Designing a minibinder against a HicB family protein

This site on a HicB family protein from the Parcubacteria group poses a mixed chemical problem. Greasy side chains lie among charges on a helical surface, while the neighboring strands and loops offer both nonpolar patches and hydrogen-bonding groups. A 74-residue helical binder has to suit both surfaces at once.

Target sequence: MLKYRCMYTAVYKKVRGGYVAWLEEISGVNTQGKNKREAEENLRDALREFTLARRMLTRREARGNRTVTRERLVISR

Starting binder sequence: QELKNLSDEELEAYKEAIEQLIKNGEVEEAFELLSALSNYATRKWAENGDDASYREIAKIIRELFKKIVEKLKQ

Predicted starting complex, target first:
Amino acid sequence: MLKYRCMYTAVYKKVRGGYVAWLEEISGVNTQGKNKREAEENLRDALREFTLARRMLTRREARGNRTVTRERLVISR
Amino acid sequence: QELKNLSDEELEAYKEAIEQLIKNGEVEEAFELLSALSNYATRKWAENGDDASYREIAKIIRELFKKIVEKLKQ
Repeated sequence: MLKYRCMYTAVYKKVRGGYVAWLEEISGVNTQGKNKREAEENLRDALREFTLARRMLTRREARGNRTVTRERLVISR
Repeated sequence: QELKNLSDEELEAYKEAIEQLIKNGEVEEAFELLSALSNYATRKWAENGDDASYREIAKIIRELFKKIVEKLKQ
């Protein structure tokens, strides 16, 4: 059902000059590449940047706020 | 919910608005607007296929995400 090592679904669309790519599950993670492999590499980089920014924003909100709890959620089979 | 048919002037205005939000410390708002702009640019590229400006837009979007990260480090 869910992929235990991959949490996201990458979508690739062929366009003139290469591919555009995005994640189905996360709005805002988009990229492009000359071929599918490059688009995938760029998508992984974009996800890393997006996730870093989101995590930092959440930590900023939680800083010094004892009513906010952060816990890792593990999706299992 | 969706940005539609932005001109070059409107795209520049969005870039400037996001930069101003970051400068003002409104990074959460900047992040959400940038995410919407990113989705718009991807949809436009996917629909049109030969919009030569998409690479430049994608580069600007990546730079703005980095600016948000840098602001959050302050």

Every structure and binding outcome here is computed, and nothing has been measured. Swaps are always in the binder, and each mutant is compared with the reference, the best design up to that point.

If we swap in E28K/E47V/N48E/D51A, is the binder predicted to hold the target any differently?

Result: Yes, it is predicted to hold on better, and this mutant becomes the reference. On binder helix 2, E28 sits near the like charge of target E61, whereas K28 forms a salt bridge with it. On binder helix 3, D51 has no steady contact, but A51 packs against target G17 and makes a backbone hydrogen bond with target R16. Binder position 47 only grazes target K13 either way, and position 48 stays clear. Binder R55 gains packing on target Q32 and K34, while binder E32 loses its salt bridge to target R54. Charge matching and a closer fit to the loop are plausible causes, but no single swap can take the credit.

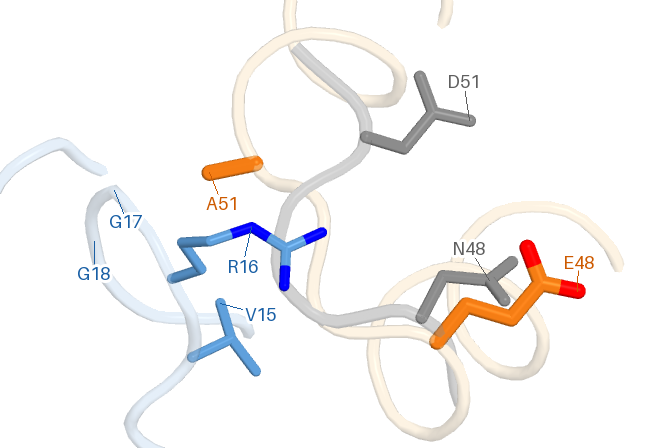
D51A and N48E near target V15, R16, G17 and G18, with the old binder laid onto the new pose, old side chains gray, new ones orange and target residues blue. Throughout, dashed lines are the polar contacts of just the one model drawn; the discussion ignores those that don't recur across predictions.

For predicted binding, is Y54K an upgrade or a downgrade?

Result: A downgrade, so the reference stands. Y54, on binder helix 3, lies against target strand residues T31 and Q32, where lysine finds no steady contact. Binder A51 and R55 also lose some packing, although binder S38 gains a hydrogen bond to the backbone of target G28. A flat ring probably covers this strand better than a flexible, charged chain.

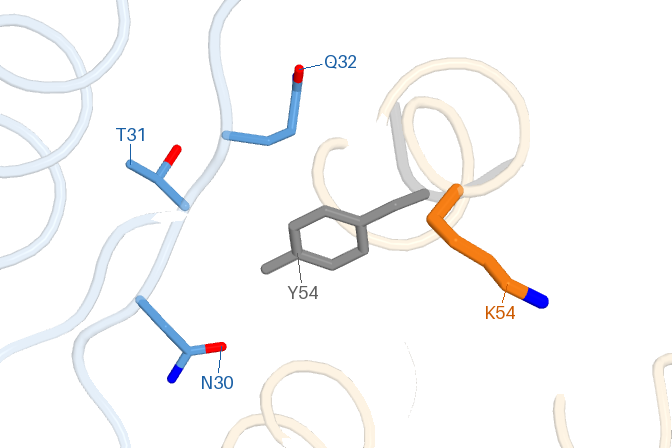
Y54K beside target N30, T31 and Q32.

Could R55Q boost the binder's predicted affinity?

Result: No, it likely reduces binding, and R55 stays. From binder helix 3, arginine stretches along target Q32 and K34, while the shorter glutamine only brushes target G17. The backbone hydrogen bonds from binder G49 and A51 to target R16 disappear too, suggesting that arginine's reach helps seat the binder against that loop.

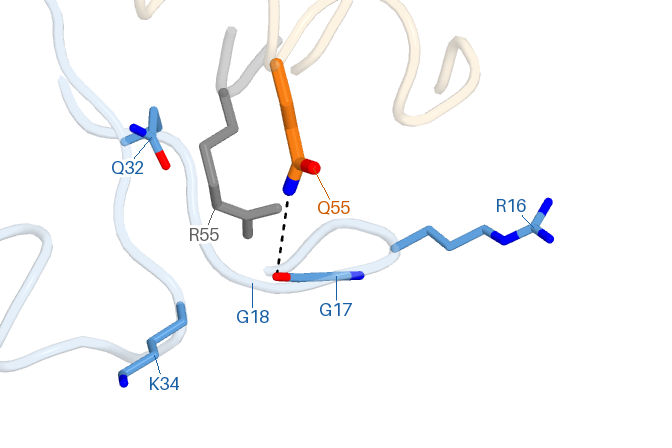
R55Q among target R16, G17, G18, Q32 and K34.

Suppose we introduce K73R. What happens to predicted binding?

Result: It stays about level, and the reference is unchanged. At the end of binder helix 3, either long, positive side chain rests on target M56. Binder R55 loses its packing on target K34, with little apparent cost.

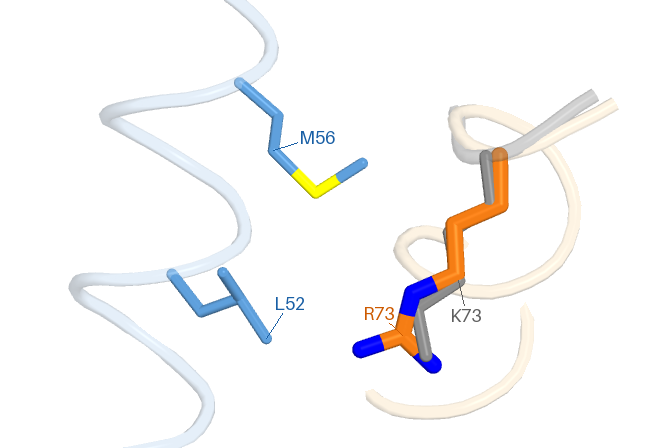
K73R near target L52 and M56.

Is L72Q likely to gain or lose affinity?

Result: It is predicted to lose a great deal, and L72 stays. This leucine on binder helix 3 packs against target A53, M56 and L57. With glutamine, the complex cannot be modelled with confidence, so there are no new contacts to read. A polar amide is probably a poor match for this greasy patch.

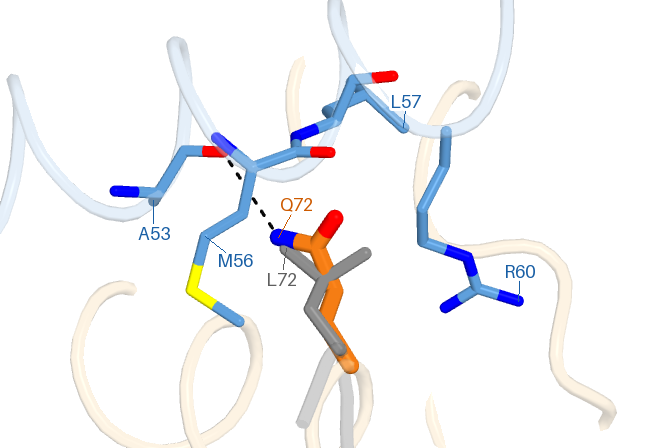
L72Q with target A53, M56, L57 and R60.

With F31I swapped in, does the predicted hold on the target change?

Result: Yes, it weakens sharply, so the reference keeps F31. From binder helix 2, the ring spans target F50, A53, R54 and L57. The isoleucine mutant yields no reliable docked structure. Both residues are hydrophobic, which suggests that the ring's size and shape matter here.

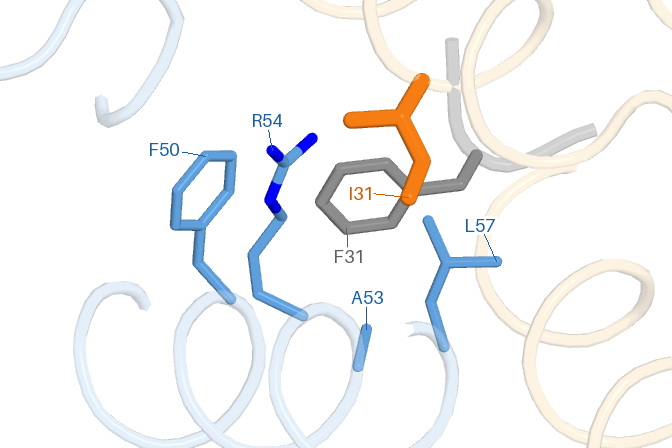
F31I with target F50, A53, R54 and L57.

Is T42A an upgrade or a downgrade for modelled binding?

Result: An upgrade, and it joins the reference. T42, on binder helix 2, packs against target V20, W22 and N30, and alanine keeps only the N30 contact. However, binder A46 now reaches target V20 and binder S38 hydrogen-bonds to the backbone of target G28, while binder R55 slips off target K34. The smaller side chain may let the helix settle more snugly on the strands.

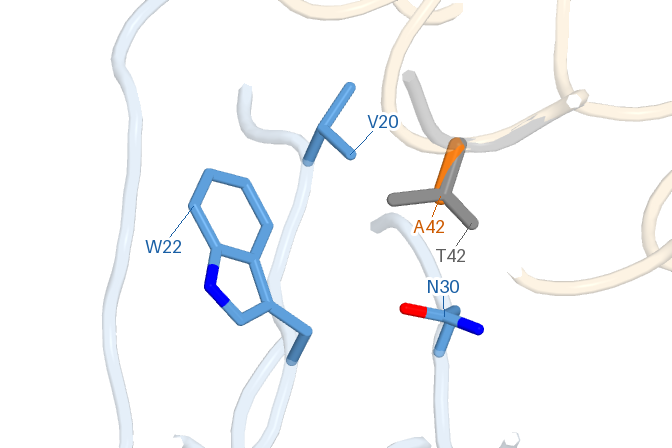
T42A facing target V20, W22 and N30.

Could Q20K raise the computed affinity?

Result: No, binding likely stays level, and the swap is not kept. Neither side chain makes steady contact with the target from this spot on binder helix 1, so the added charge has no evident partner there.

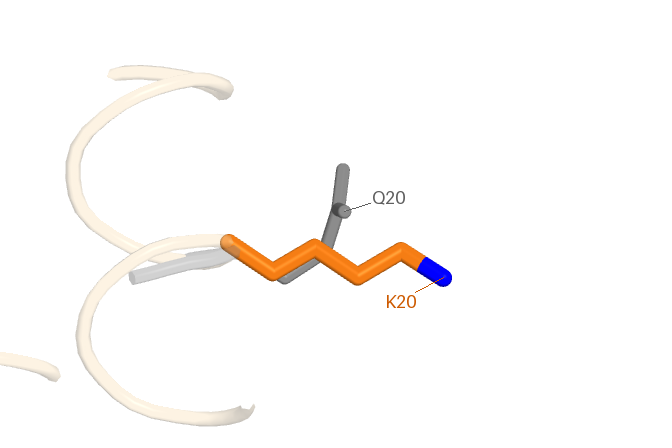
Q20K, with no target residue close enough to draw.

What is expected to happen to binding if we introduce A46Y?

Result: Predicted binding falls steeply, and A46 stays. This alanine, late in binder helix 2, packs on target V20 while its backbone hydrogen-bonds to target K13. No trustworthy pose emerges with tyrosine. Where the backbone comes this close to the target, there is probably no room for a ring.

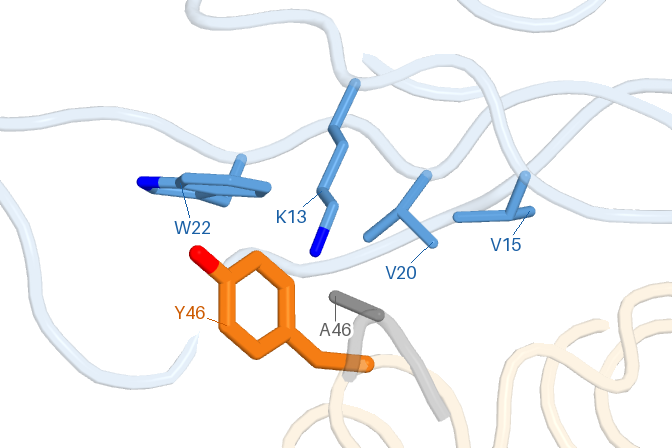
A46Y with target K13, V15, V20 and W22.

Should we expect S35T to gain or lose affinity?

Result: It is likely to gain, and it enters the reference. S35, on binder helix 2, only skims target G28 and F50, whereas threonine packs against F50. Its extra methyl group plausibly fills a small gap beside the ring.

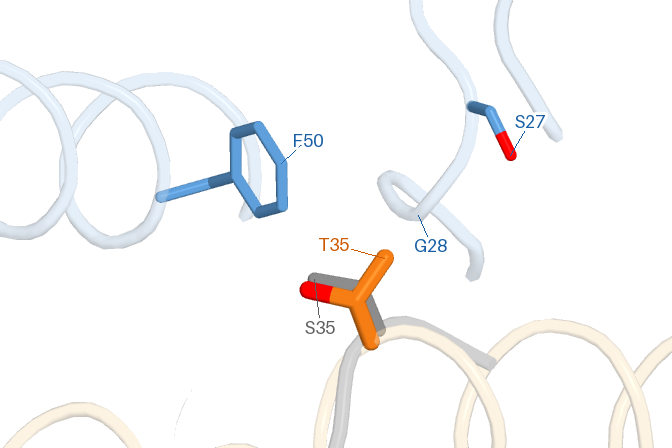
S35T near target S27, G28 and F50.

If we swap in Y54N, does the modelled binder hold on any differently?

Result: Yes, it is predicted to hold less well, so Y54 remains. The tyrosine now covers target V20, T31 and Q32, but asparagine scarcely reaches Q32. Binder D50 loses a salt bridge to target R16, binder A51 its packing on target G18, and binder R55 a hydrogen bond to target Q32. New contacts from binder W45 and R62 to the strands apparently fail to compensate. As with lysine, the missing ring is the likely cause.

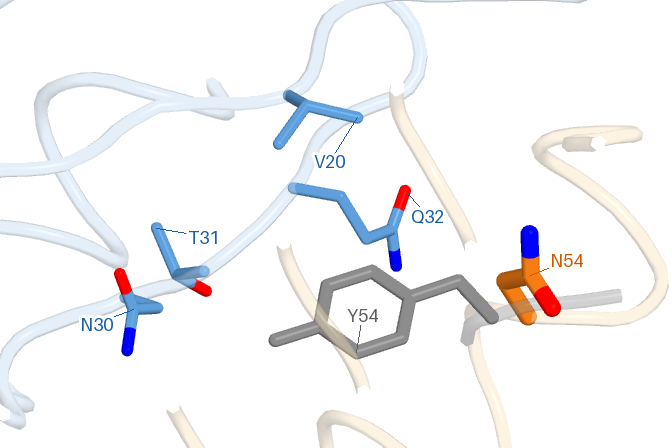
Y54N beside target V20, N30, T31 and Q32.

For predicted binding, does W45Y count as an upgrade or a downgrade?

Result: An upgrade, and it is carried forward. Either ring on binder helix 2 makes only glancing contact with target V15 and V20, and the backbone hydrogen bond from binder G49 to target R16 is lost. The contacts do not explain the gain.

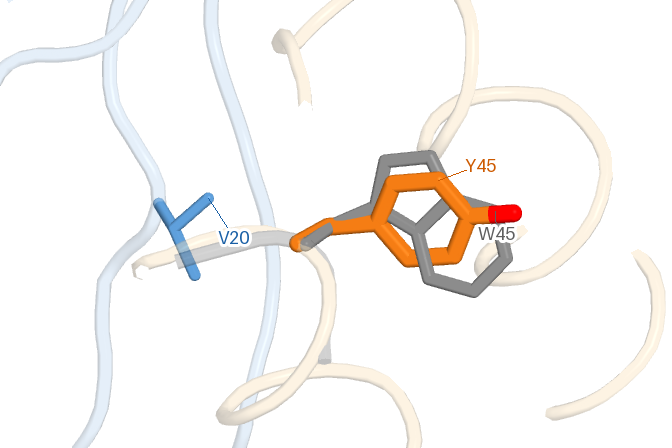
W45Y near target V20.

Could N5G strengthen predicted binding?

Result: No, it likely stays level, and the reference stands. Position 5 lies in a binder loop with no steady target contact before or after. Elsewhere, binder R62 loses a salt bridge to target D45, without a clear effect.

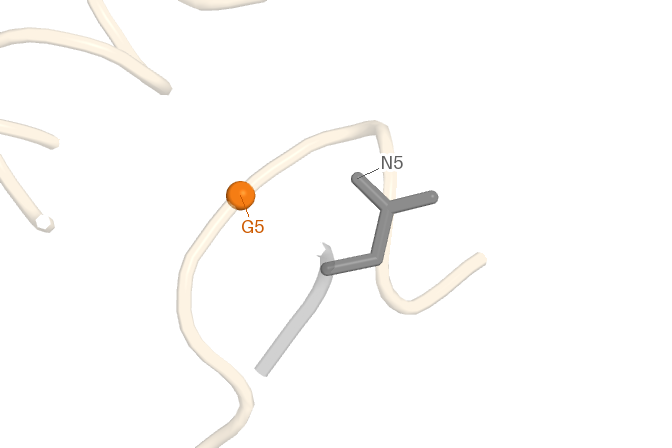
N5G, with the old binder laid onto the new pose and no target residue close enough to draw.

Suppose we introduce V69I. How does computed binding respond?

Result: It stays put, so V69 is retained. Both side chains pack from binder helix 3 onto target L52 and A53, with isoleucine trading target M56 for E49. Binder T35 regains its contact with target F50, which comes and goes between models. Either branched hydrophobic residue seems to fit.

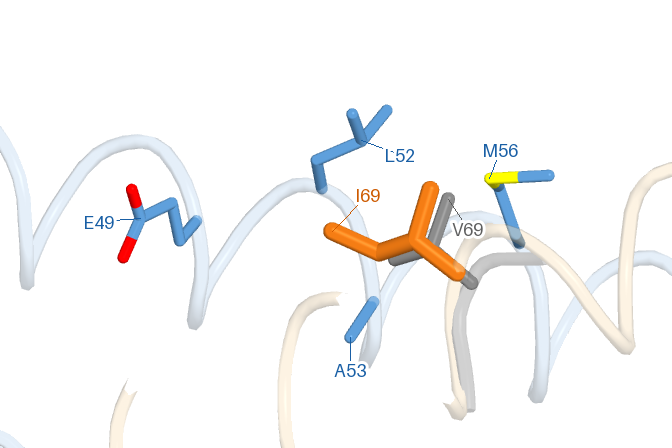
V69I against target E49, L52, A53 and M56.

Is K15L likely to gain or lose affinity for the target?

Result: It is likely to gain, and it becomes part of the reference. Neither residue has a steady target contact from binder helix 1. Elsewhere, binder T35 packs on target F50, binder G49 recovers its backbone hydrogen bond to target R16, and binder R55 hydrogen-bonds to the backbone of target G17. Any effect is presumably indirect, perhaps through the binder's own fold.

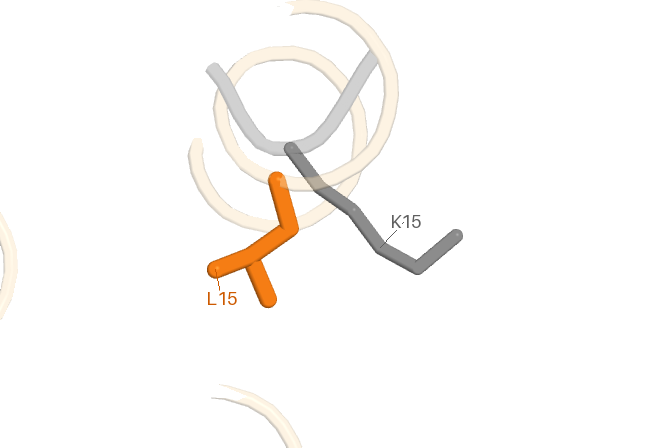
K15L, with no target residue close enough to draw.

If we swap in T35I/Y54S/K66L/L72V, does the predicted hold change?

Result: Yes, it becomes far weaker, and none of the swaps is kept. Binder I35 keeps target F50 and adds G28, but binder S54 gives up tyrosine's packing and only grazes target Q32. Binder L66 still touches target E49 but cannot form lysine's salt bridge. Binder V72 keeps target M56 and R60 while losing L57, which binder K28 also leaves and binder V27 and I68 now touch. The losses at 54 and 72 echo earlier mutants, but the blame cannot be pinned on one swap.

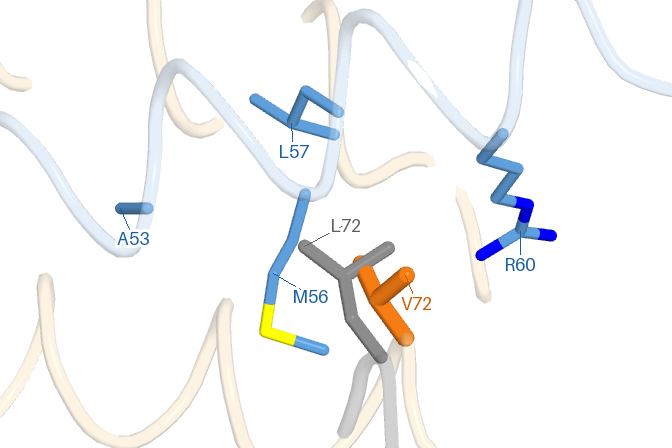
L72V with target A53, M56, L57 and R60.

The best design overall is the reference that stands after K15L. It carries K15L/E28K/S35T/T42A/W45Y/E47V/N48E/D51A, has a confidently modelled interface, and is predicted to bind far better than the start.

Final binder sequence: QELKNLSDEELEAYLEAIEQLIKNGEVKEAFELLTALSNYAARKYAVEGDAASYREIAKIIRELFKKIVEKLKQ

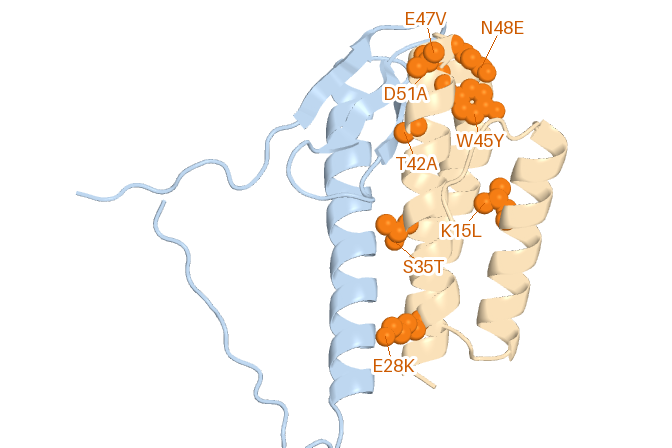
The whole final complex, with the target pale blue, the binder pale orange and side chains that differ from the start as orange spheres.

On the target's helical surface, the predictions favor hydrophobic cover for F50, L52, A53, M56 and L57. In the binder, that means an aromatic ring at 31, leucine at 72, valine or isoleucine at 69, and F65 and T35 against target F50. Around this patch, binder K28, R62 and K66 meet target E61, D45 and E49 with opposite charge, though none was tested alone.

Along the target's strands and loops, the predictions favor small side chains at binder 42 and 46, tyrosine at 54 and a long arginine at 55. Binder S38 and N39 supply hydrogen bonds around target G28 and N30, and binder residues 49 to 51 hold target R16. They argue against bulk at binder 46, a polar replacement at 72, a shorter side chain at 55, and giving up the ring at 31 or 54.